# Reading a nanobody interface on a streptococcal DUF1934 protein

The starting design is a nanobody that lies across several strands and neighboring loops of its target, a DUF1934 domain-containing protein from Streptococcus, possibly shown here as a single domain. All structures and binding effects below are computed, and none is measured.

Target: MQIHLRNEIDLDGQREVIDQTHPVDVTEKNGFSYFIFVNEEKERVVIKCNDQELIMTRFSSPKSVLRFHREVQALVTIPTPMGIQHFMTKTSKFIFDKTNHSIKLDYVLKQPDSESQNIFAKYQLELTWF

Starting nanobody: QVQLQESGGGLVQAGGSLRLSCAASGSISGLNNTTWYRQAPGKQREWVATMFSEDYTLYASSVEGRFTLSRDNAKNTVYLQMNSLKPEDTAVYYCNLLWIEDEYWGQGTQVTVSS

Structure prediction before any mutation:
């Protein structure tokens, strides 16, 4: 089984596309679907997903954790050379289609404070498995 | 409730071979996503090899061609065959299992390669 990950990233008008395919192990437990693969950096990745939320963990040192929720903003934790950075995702589209083997997220990445209107980037993420 | 036990470490001359074992016990359904790391004194822990599945194994460039992963499903054990050992391979070797979303670690086994 393979997972195809495509992320279209709009960073201040510059568009980038990440497009990857990896062997994947798909497992279900306690109402969640788990997608387990190794990325191009040879890091293990777990995507945990249901109809309300998606959590992507990259098992780097330290870990990178991206959280997405259908209705609320969610915490992102990313290690950088300057230390661990925290952001929030705001998800405007969240579709988990188990029948057609697809996940589609439209989201933005924001600073965590409530007064910030700084949107770092706009994202369209699509996952398919086959 | 998963437990990992490494074994097979020891002292060996350069050019020699060792086979490390990582035996898993407890409530598990397989050995997929079993990883070996190593850590030399004063250095950061380093990725060595990953068994993503029985037919899909990955190796660090420093060990590729010298180290081989295998497994025995009946014994719930992953093996790391280490050939053509170098003094640079001296480290504590750790087994790690990623089972669903949880990581499990062994206590480590010392490998010492003398020149």
């Amino acid at each position: 089984m393979q997972i195809h990950l495509r992320n279209e990233i709009d960073l201040d008008g510059q568009r980038e596309v990440i497009d990857q395919t990896h062997p994947v192990d798909v497992t279900e437990k306690n109402g969640f679907s788990y997608f387990i693969f190794v990325n191009e950096e040879k890091e293990r990745v777990v995507i945990k997903c249901n109809d309300q939320e998606l959590i992507m963990t990259r098992f780097s040192s330290p870990k990178s954790v991206l959280r997405f929720h259908r209705e609320v903003q969610a915490l992102v934790t990313i290690p950088t050379p300057m230390g661990i950075q925290h952001f929030m995702t705001k998800t405007s589209k969240f579709i988990f289609d188990k029948t057609n083997h697809s996940i589609k997220l439209d989201y933005v990445l924001k600073q965590p404070d409530s007064e910030s209107q700084n949107i770092f980037a706009k994202y369209q993420l699509e996952l398919t498995w086959f | 409730q998963v437990q990992l036990q490494e074994s097979g470490g020891g002292l060996v001359q350069a050019g020699g071979s060792l086979r490390l074992s990582c035996a898993a016990s407890g409530s598990i359904s397989g050995l997929n996503n079993t990883t070996w790391y190593r850590q030399a004194p004063g250095k950061q822990r380093e990725w060595v090899a990953t068994m993503f599945s029985e037919d899909y194994t990955l190796y660090a460039s420093s060990v590729e061609g010298r180290f081989t992963l295998s497994r025995d499903n009946a014994k719930n054990t992953v093996y790391l065959q280490m050939n053509s050992l170098k003094p640079e391979d001296t480290a504590v070797y750790y087994c790690n299992l990623l089972w669903i979303e949880d990581e499990y670690w062994g206590q480590g086994t010392q490998v010492t390669v003398s020149s």

Numbering is sequential along each chain, with no antibody scheme. The binder's CDR2 covers target P23, V24 and I36 through V38, while CDR3 reaches target K29, Y34, R44, V46, K48, F59 and K63. The framework meets target K42 and R44. Each round alters the binder and is compared with the incumbent, the best design so far.

## The CDR loops

Round 1. Binder F52, in CDR2, rests on target P23, V24, I36, F37 and V38. What does adding a hydroxyl through F52Y do?

Prediction: Binding is greatly diminished, and no reliable pose emerges. Perhaps the loop, in its present form, cannot accommodate the hydroxyl.

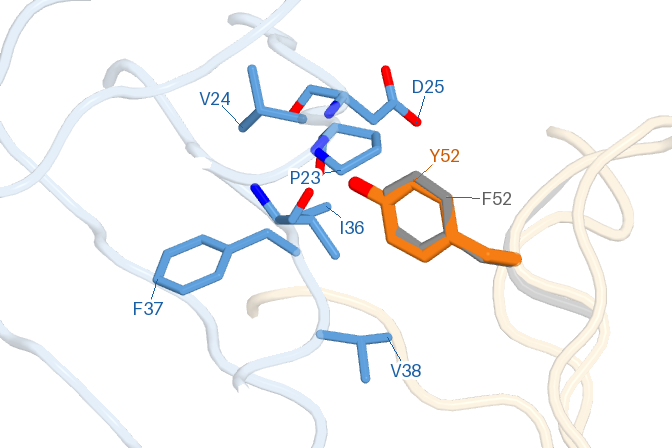
F52Y, overlaid on the earlier pose near target P23, V24 and V38, with the old side chain gray, the new one orange and target residues blue. Each close-up shows one of several predicted models, with close polar atoms joined by dashes; some don't hold up in repeat predictions, and the text doesn't count them.

Round 2. In CDR3, E101 lies against target Y34 and K48, hydrogen-bonding to the first and forming a salt bridge with the second. How does E101Y fare?

Prediction: The calculation strongly disfavors it and finds no dependable pose. Tyrosine lacks the negative charge that complements K48, a likely cost.

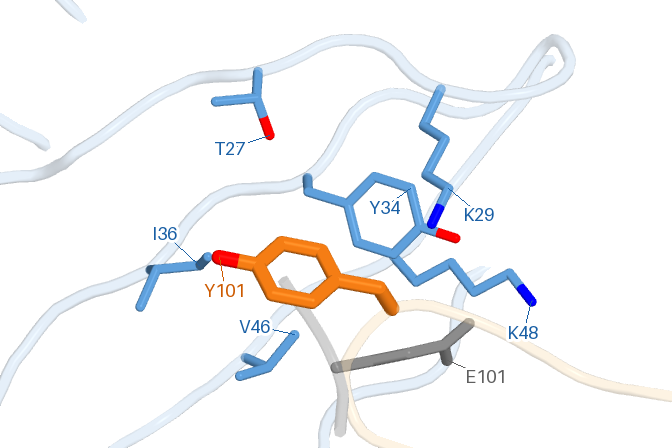
E101Y near target Y34, V46 and K48.

Round 3. N32, in CDR1, has no lasting contact with the target. What follows from N32V?

Prediction: The effect is strongly negative, with the pose left uncertain. The contacts do not explain it, although a branched valine might reshape the loop.

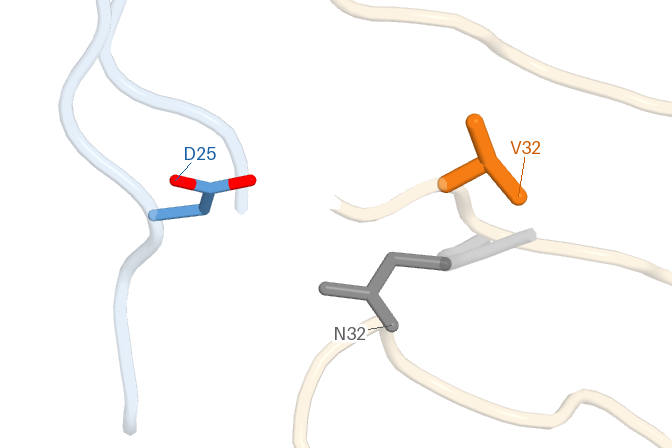
N32V, overlaid on the earlier pose near target D25.

Round 4. L98, in CDR3, nestles against target R44, V46 and F59. What about L98T?

Prediction: Binding falls sharply, and no pose is convincing. Threonine is probably too short and polar for this largely nonpolar patch.

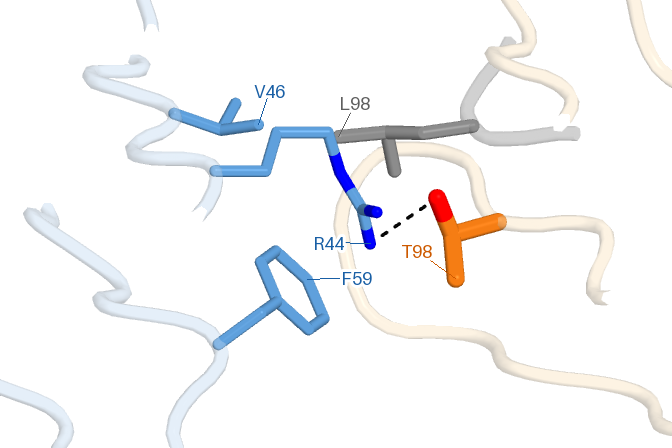
L98T near target R44, V46 and F59.

## The D25 and K48 sides

Round 5. Neither E54 in CDR2 nor W99 in CDR3 holds a steady target contact. What happens with E54S and W99Y together?

Prediction: The pair boosts binding and becomes the incumbent. S54 grazes target D25, while Y99 makes no lasting contact. Binder L31 settles onto target D25, T27 and I36, although F52 leaves I36 and E103 loses its salt bridge to target K63. Removing a negative charge near D25 may help, but neither substitution is tested alone.

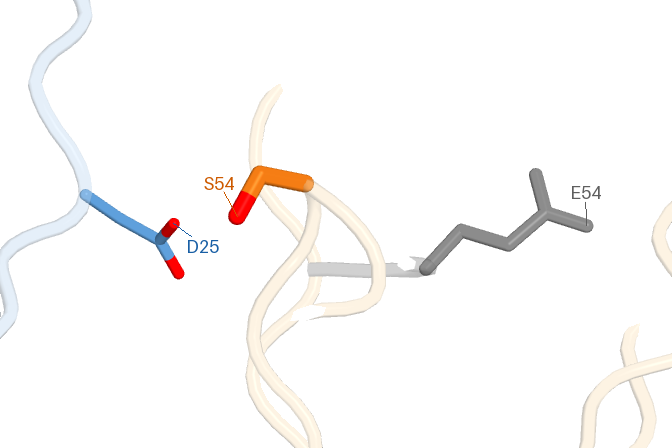
E54S near target D25, with the old binder overlaid on the new pose.

Round 6. N33, in CDR1, touches target I36 and hydrogen-bonds to R44, while S54 skims D25. How do N33W and S54H fare?

Prediction: The pair is heavily disfavored and yields no trustworthy pose. Either ring might crowd the interface, and their effects cannot be separated.

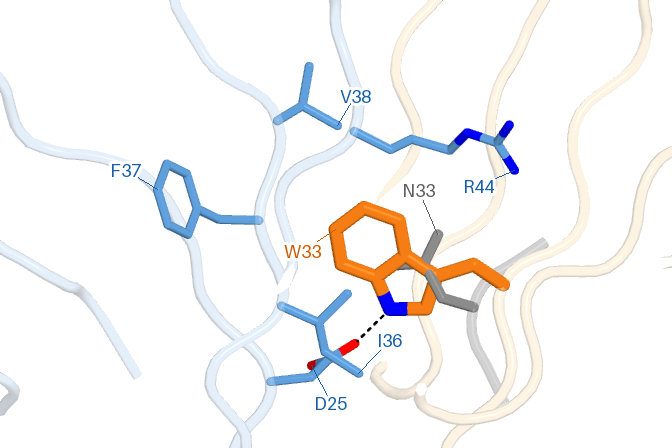
N33W near target I36, F37 and R44.

Round 7. L58, in CDR2, now leans on target P23, and E101 still engages Y34 and K48. What do L58Q and E101L do?

Prediction: They diminish binding severely, leaving no clear pose. Losing the salt bridge is a plausible cause, but the more polar residue at 58 may also matter.

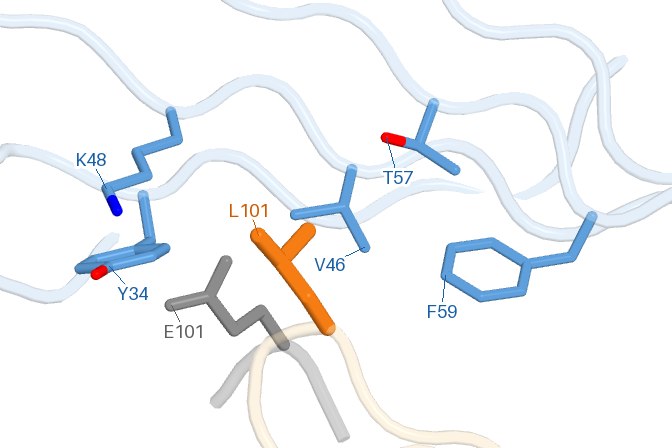
E101L near target Y34, V46 and K48.

Round 8. S54 only brushes the acidic target D25. What does a positive charge, S54R, bring?

Prediction: The effect is strongly negative. Arginine finds no steady partner, and binder L31 loses its hold on target D25, T27 and I36. A long side chain here may disturb the neighboring loop.

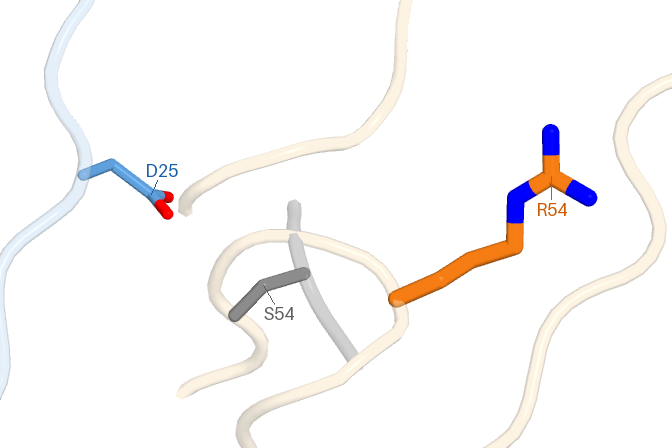
S54R near target D25.

Round 9. E101 pairs with target K48 and hydrogen-bonds to Y34. What does trimming it through E101A do?

Prediction: Binding diminishes. Alanine still touches Y34 but loses both polar interactions, while binder F52 gains contact with target V38. Every replacement tried at 101 removes the carboxylate and loses ground, suggesting that this group matters.

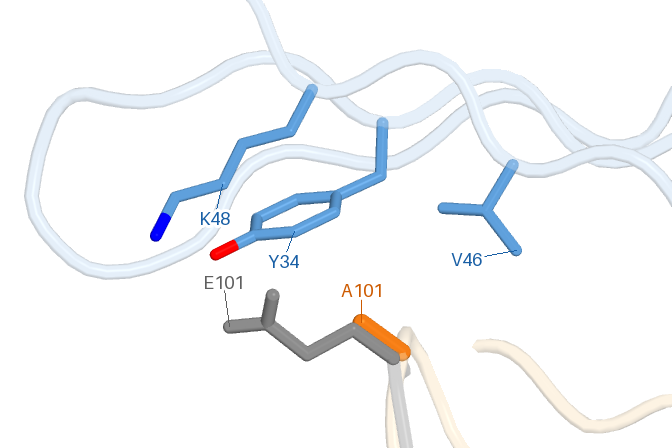
E101A near target Y34, V46 and K48.

## Around P23 and V38

Round 10. In the incumbent, which carries S54 and Y99, F52 sits on target P23, V24 and D25. How does F52Y fare here?

Prediction: The calculation favors it, making it the new incumbent. Y52 hydrogen-bonds to the target backbone at P23 and V38 and extends its packing to F37 and V38. Binder S54 gains a backbone-mediated hydrogen bond with D25 as S53 loses its own bond there, and binder N33 and L98 leave target I36.

The same substitution is strongly disfavored in round 1, and only positions 54 and 99 differ. They may shift the ring enough for its hydroxyl to find partners.

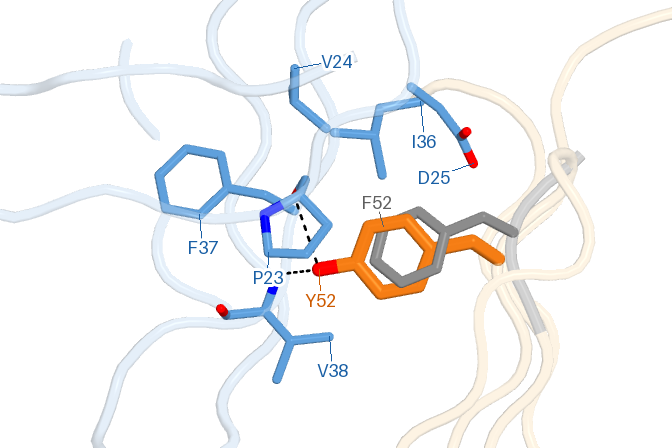
F52Y near target P23, V24, D25, F37 and V38.

Round 11. N32 makes only glancing contact with target D25. What does N32S do?

Prediction: Binding is essentially unchanged, and the incumbent stays. Serine grazes D25 too. Small polar residues may suit this loop better than valine, though valine is tried in a different background.

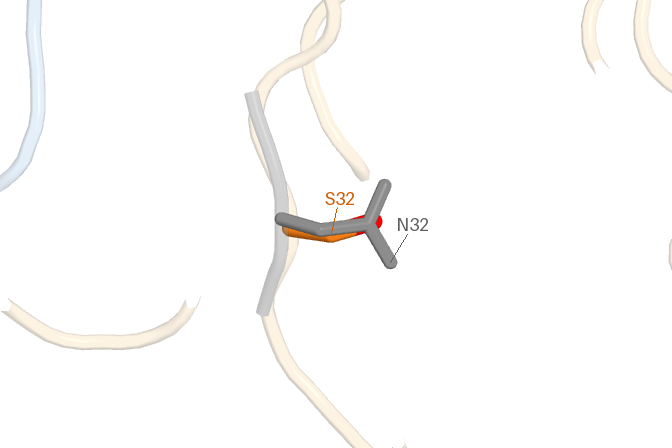
N32S, with no target residue close enough to draw.

Round 12. T35, in CDR1, touches and hydrogen-bonds to target R44, while Y52 spans P23 through D25, F37 and V38. What follows from T35V with Y52L?

Prediction: The effect is negative and large. V35 touches R44 without the hydrogen bond, and L52 retains only packing on V38. Binder N33, T50 and L98 also lose contacts, though E103 regains target K63. Both substitutions remove a bonded hydroxyl, so either could be responsible.

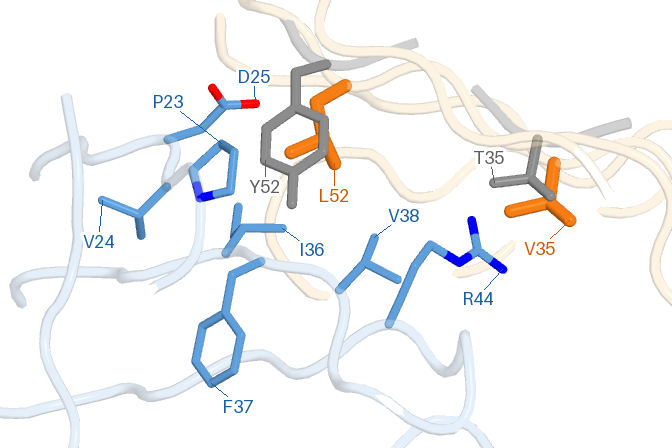
Y52L and T35V near target P23, V38 and R44.

## Around Y34 and I36

Round 13. I100, in CDR3, lies against target K29 and Y34. How does I100P fare?

Prediction: It is disfavored. Proline keeps both contacts, and binder N33 and S53 regain target I36 and D25 respectively, but L31 comes away from target D25, V26 and T27. Proline's restricted backbone may tilt the binder.

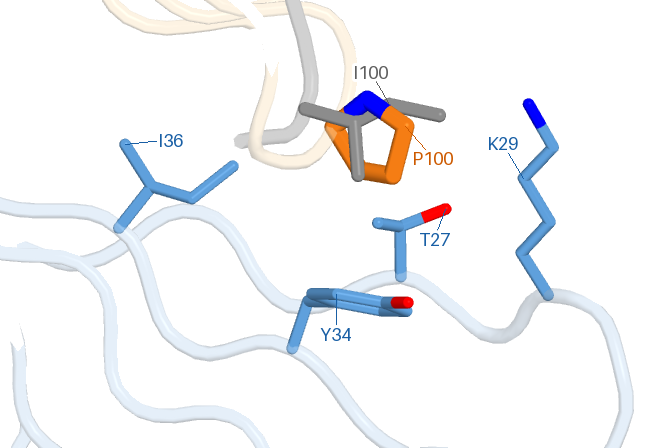
I100P near target K29 and Y34.

Round 14. N33 rests on target R44, with hydrogen bonds that include a backbone one. What does N33L do?

Prediction: It boosts binding and becomes the incumbent. L33 gives up those bonds and packs against target I36, F37 and R44. Binder N32 now touches I36 and hydrogen-bonds to T27, binder Y37 bonds to R44, and L31 withdraws from D25 through T27. Leucine probably fits this nonpolar patch while other residues satisfy the arginine.

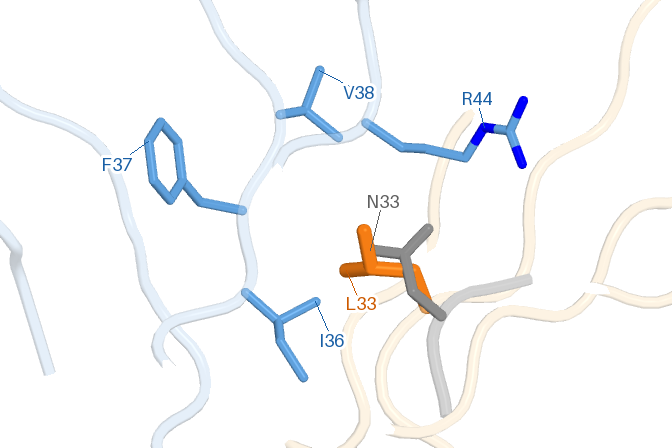
N33L near target I36, F37 and R44.

Round 15. Y56, in CDR2, covers target P23, and I100 touches T27, K29 and Y34. What happens with Y56K and I100P?

Prediction: The effect is negative. K56 still reaches P23, but P100 keeps only Y34. Binder N32 loses target T27 and L58 loses V38, despite new contacts from Y37 and Y52. Proline is a suspect given round 13, while lysine's share is unknown.

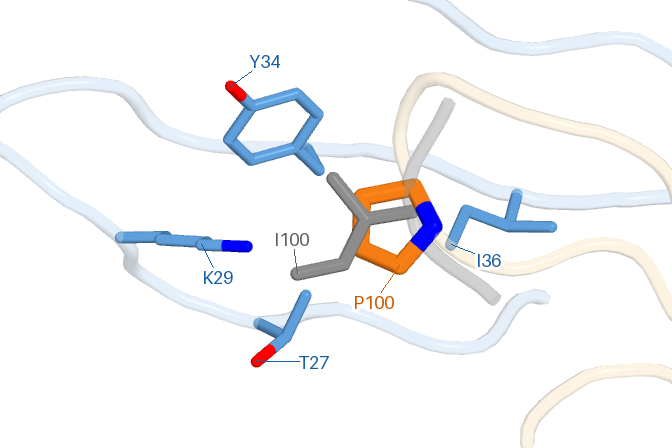
I100P near target T27, K29 and Y34.

Round 16. L31, in CDR1, just grazes target D25, while Y52 bonds to the P23 and V38 backbone and touches P23, V24 and F37. What do L31I and Y52V do?

Prediction: Binding diminishes. I31 has no steady contact, and V52 touches P23 through D25 without hydrogen bonds. Binder L58, L98 and E101 lose packing, while Y37 and W105 gain some. Losing tyrosine's bonds plausibly contributes, but L31I is not isolated.

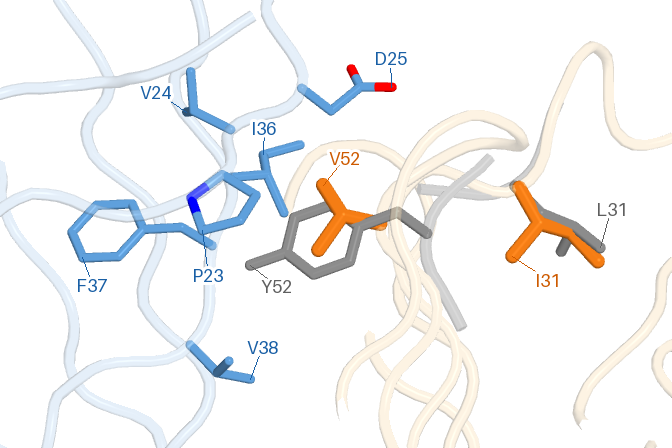
Y52V and L31I near target P23, V24, D25 and V38.

## What this target wants

The best design comes from round 14 and carries N33L, F52Y, E54S and W99Y. Its modelled interface is confident, and it is predicted to bind far better than the start.

Final nanobody: QVQLQESGGGLVQAGGSLRLSCAASGSISGLNLTTWYRQAPGKQREWVATMYSSDYTLYASSVEGRFTLSRDNAKNTVYLQMNSLKPEDTAVYYCNLLYIEDEYWGQGTQVTVSS

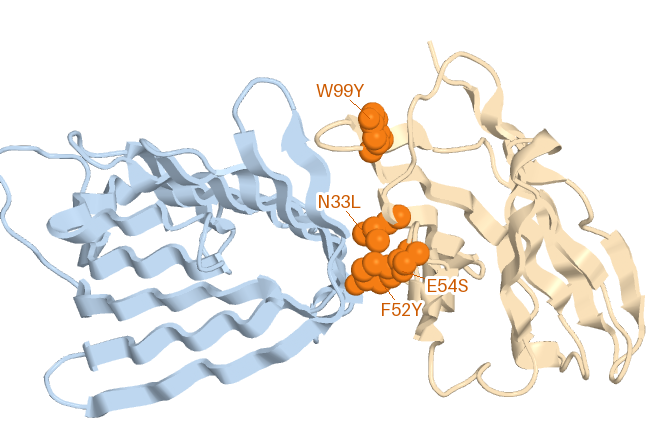
The final complex, with the target pale blue, the binder pale orange and side chains differing from the start as orange spheres.

The predictions favor nonpolar packing flanked by well-placed polar groups. Binder L33 suits target I36 and F37, L98 suits V46 and F59, and I100 covers K29 and Y34. Tyrosine at 52 reaches the target backbone at P23 and V38, but is favored only with S54 and Y99 present. Binder E101 supplies an acid for target K48, while Y37, N96 and E103 provide polar partners for target R44. Small polar residues appear to suit binder positions 32 and 54, near target D25.

The calculations argue against removing the acid at 101, and against valine at 32, arginine at 54, threonine at 98 or proline at 100. Tryptophan at 33 and aliphatic residues at 52 also look unpromising, although each is tried only alongside another substitution.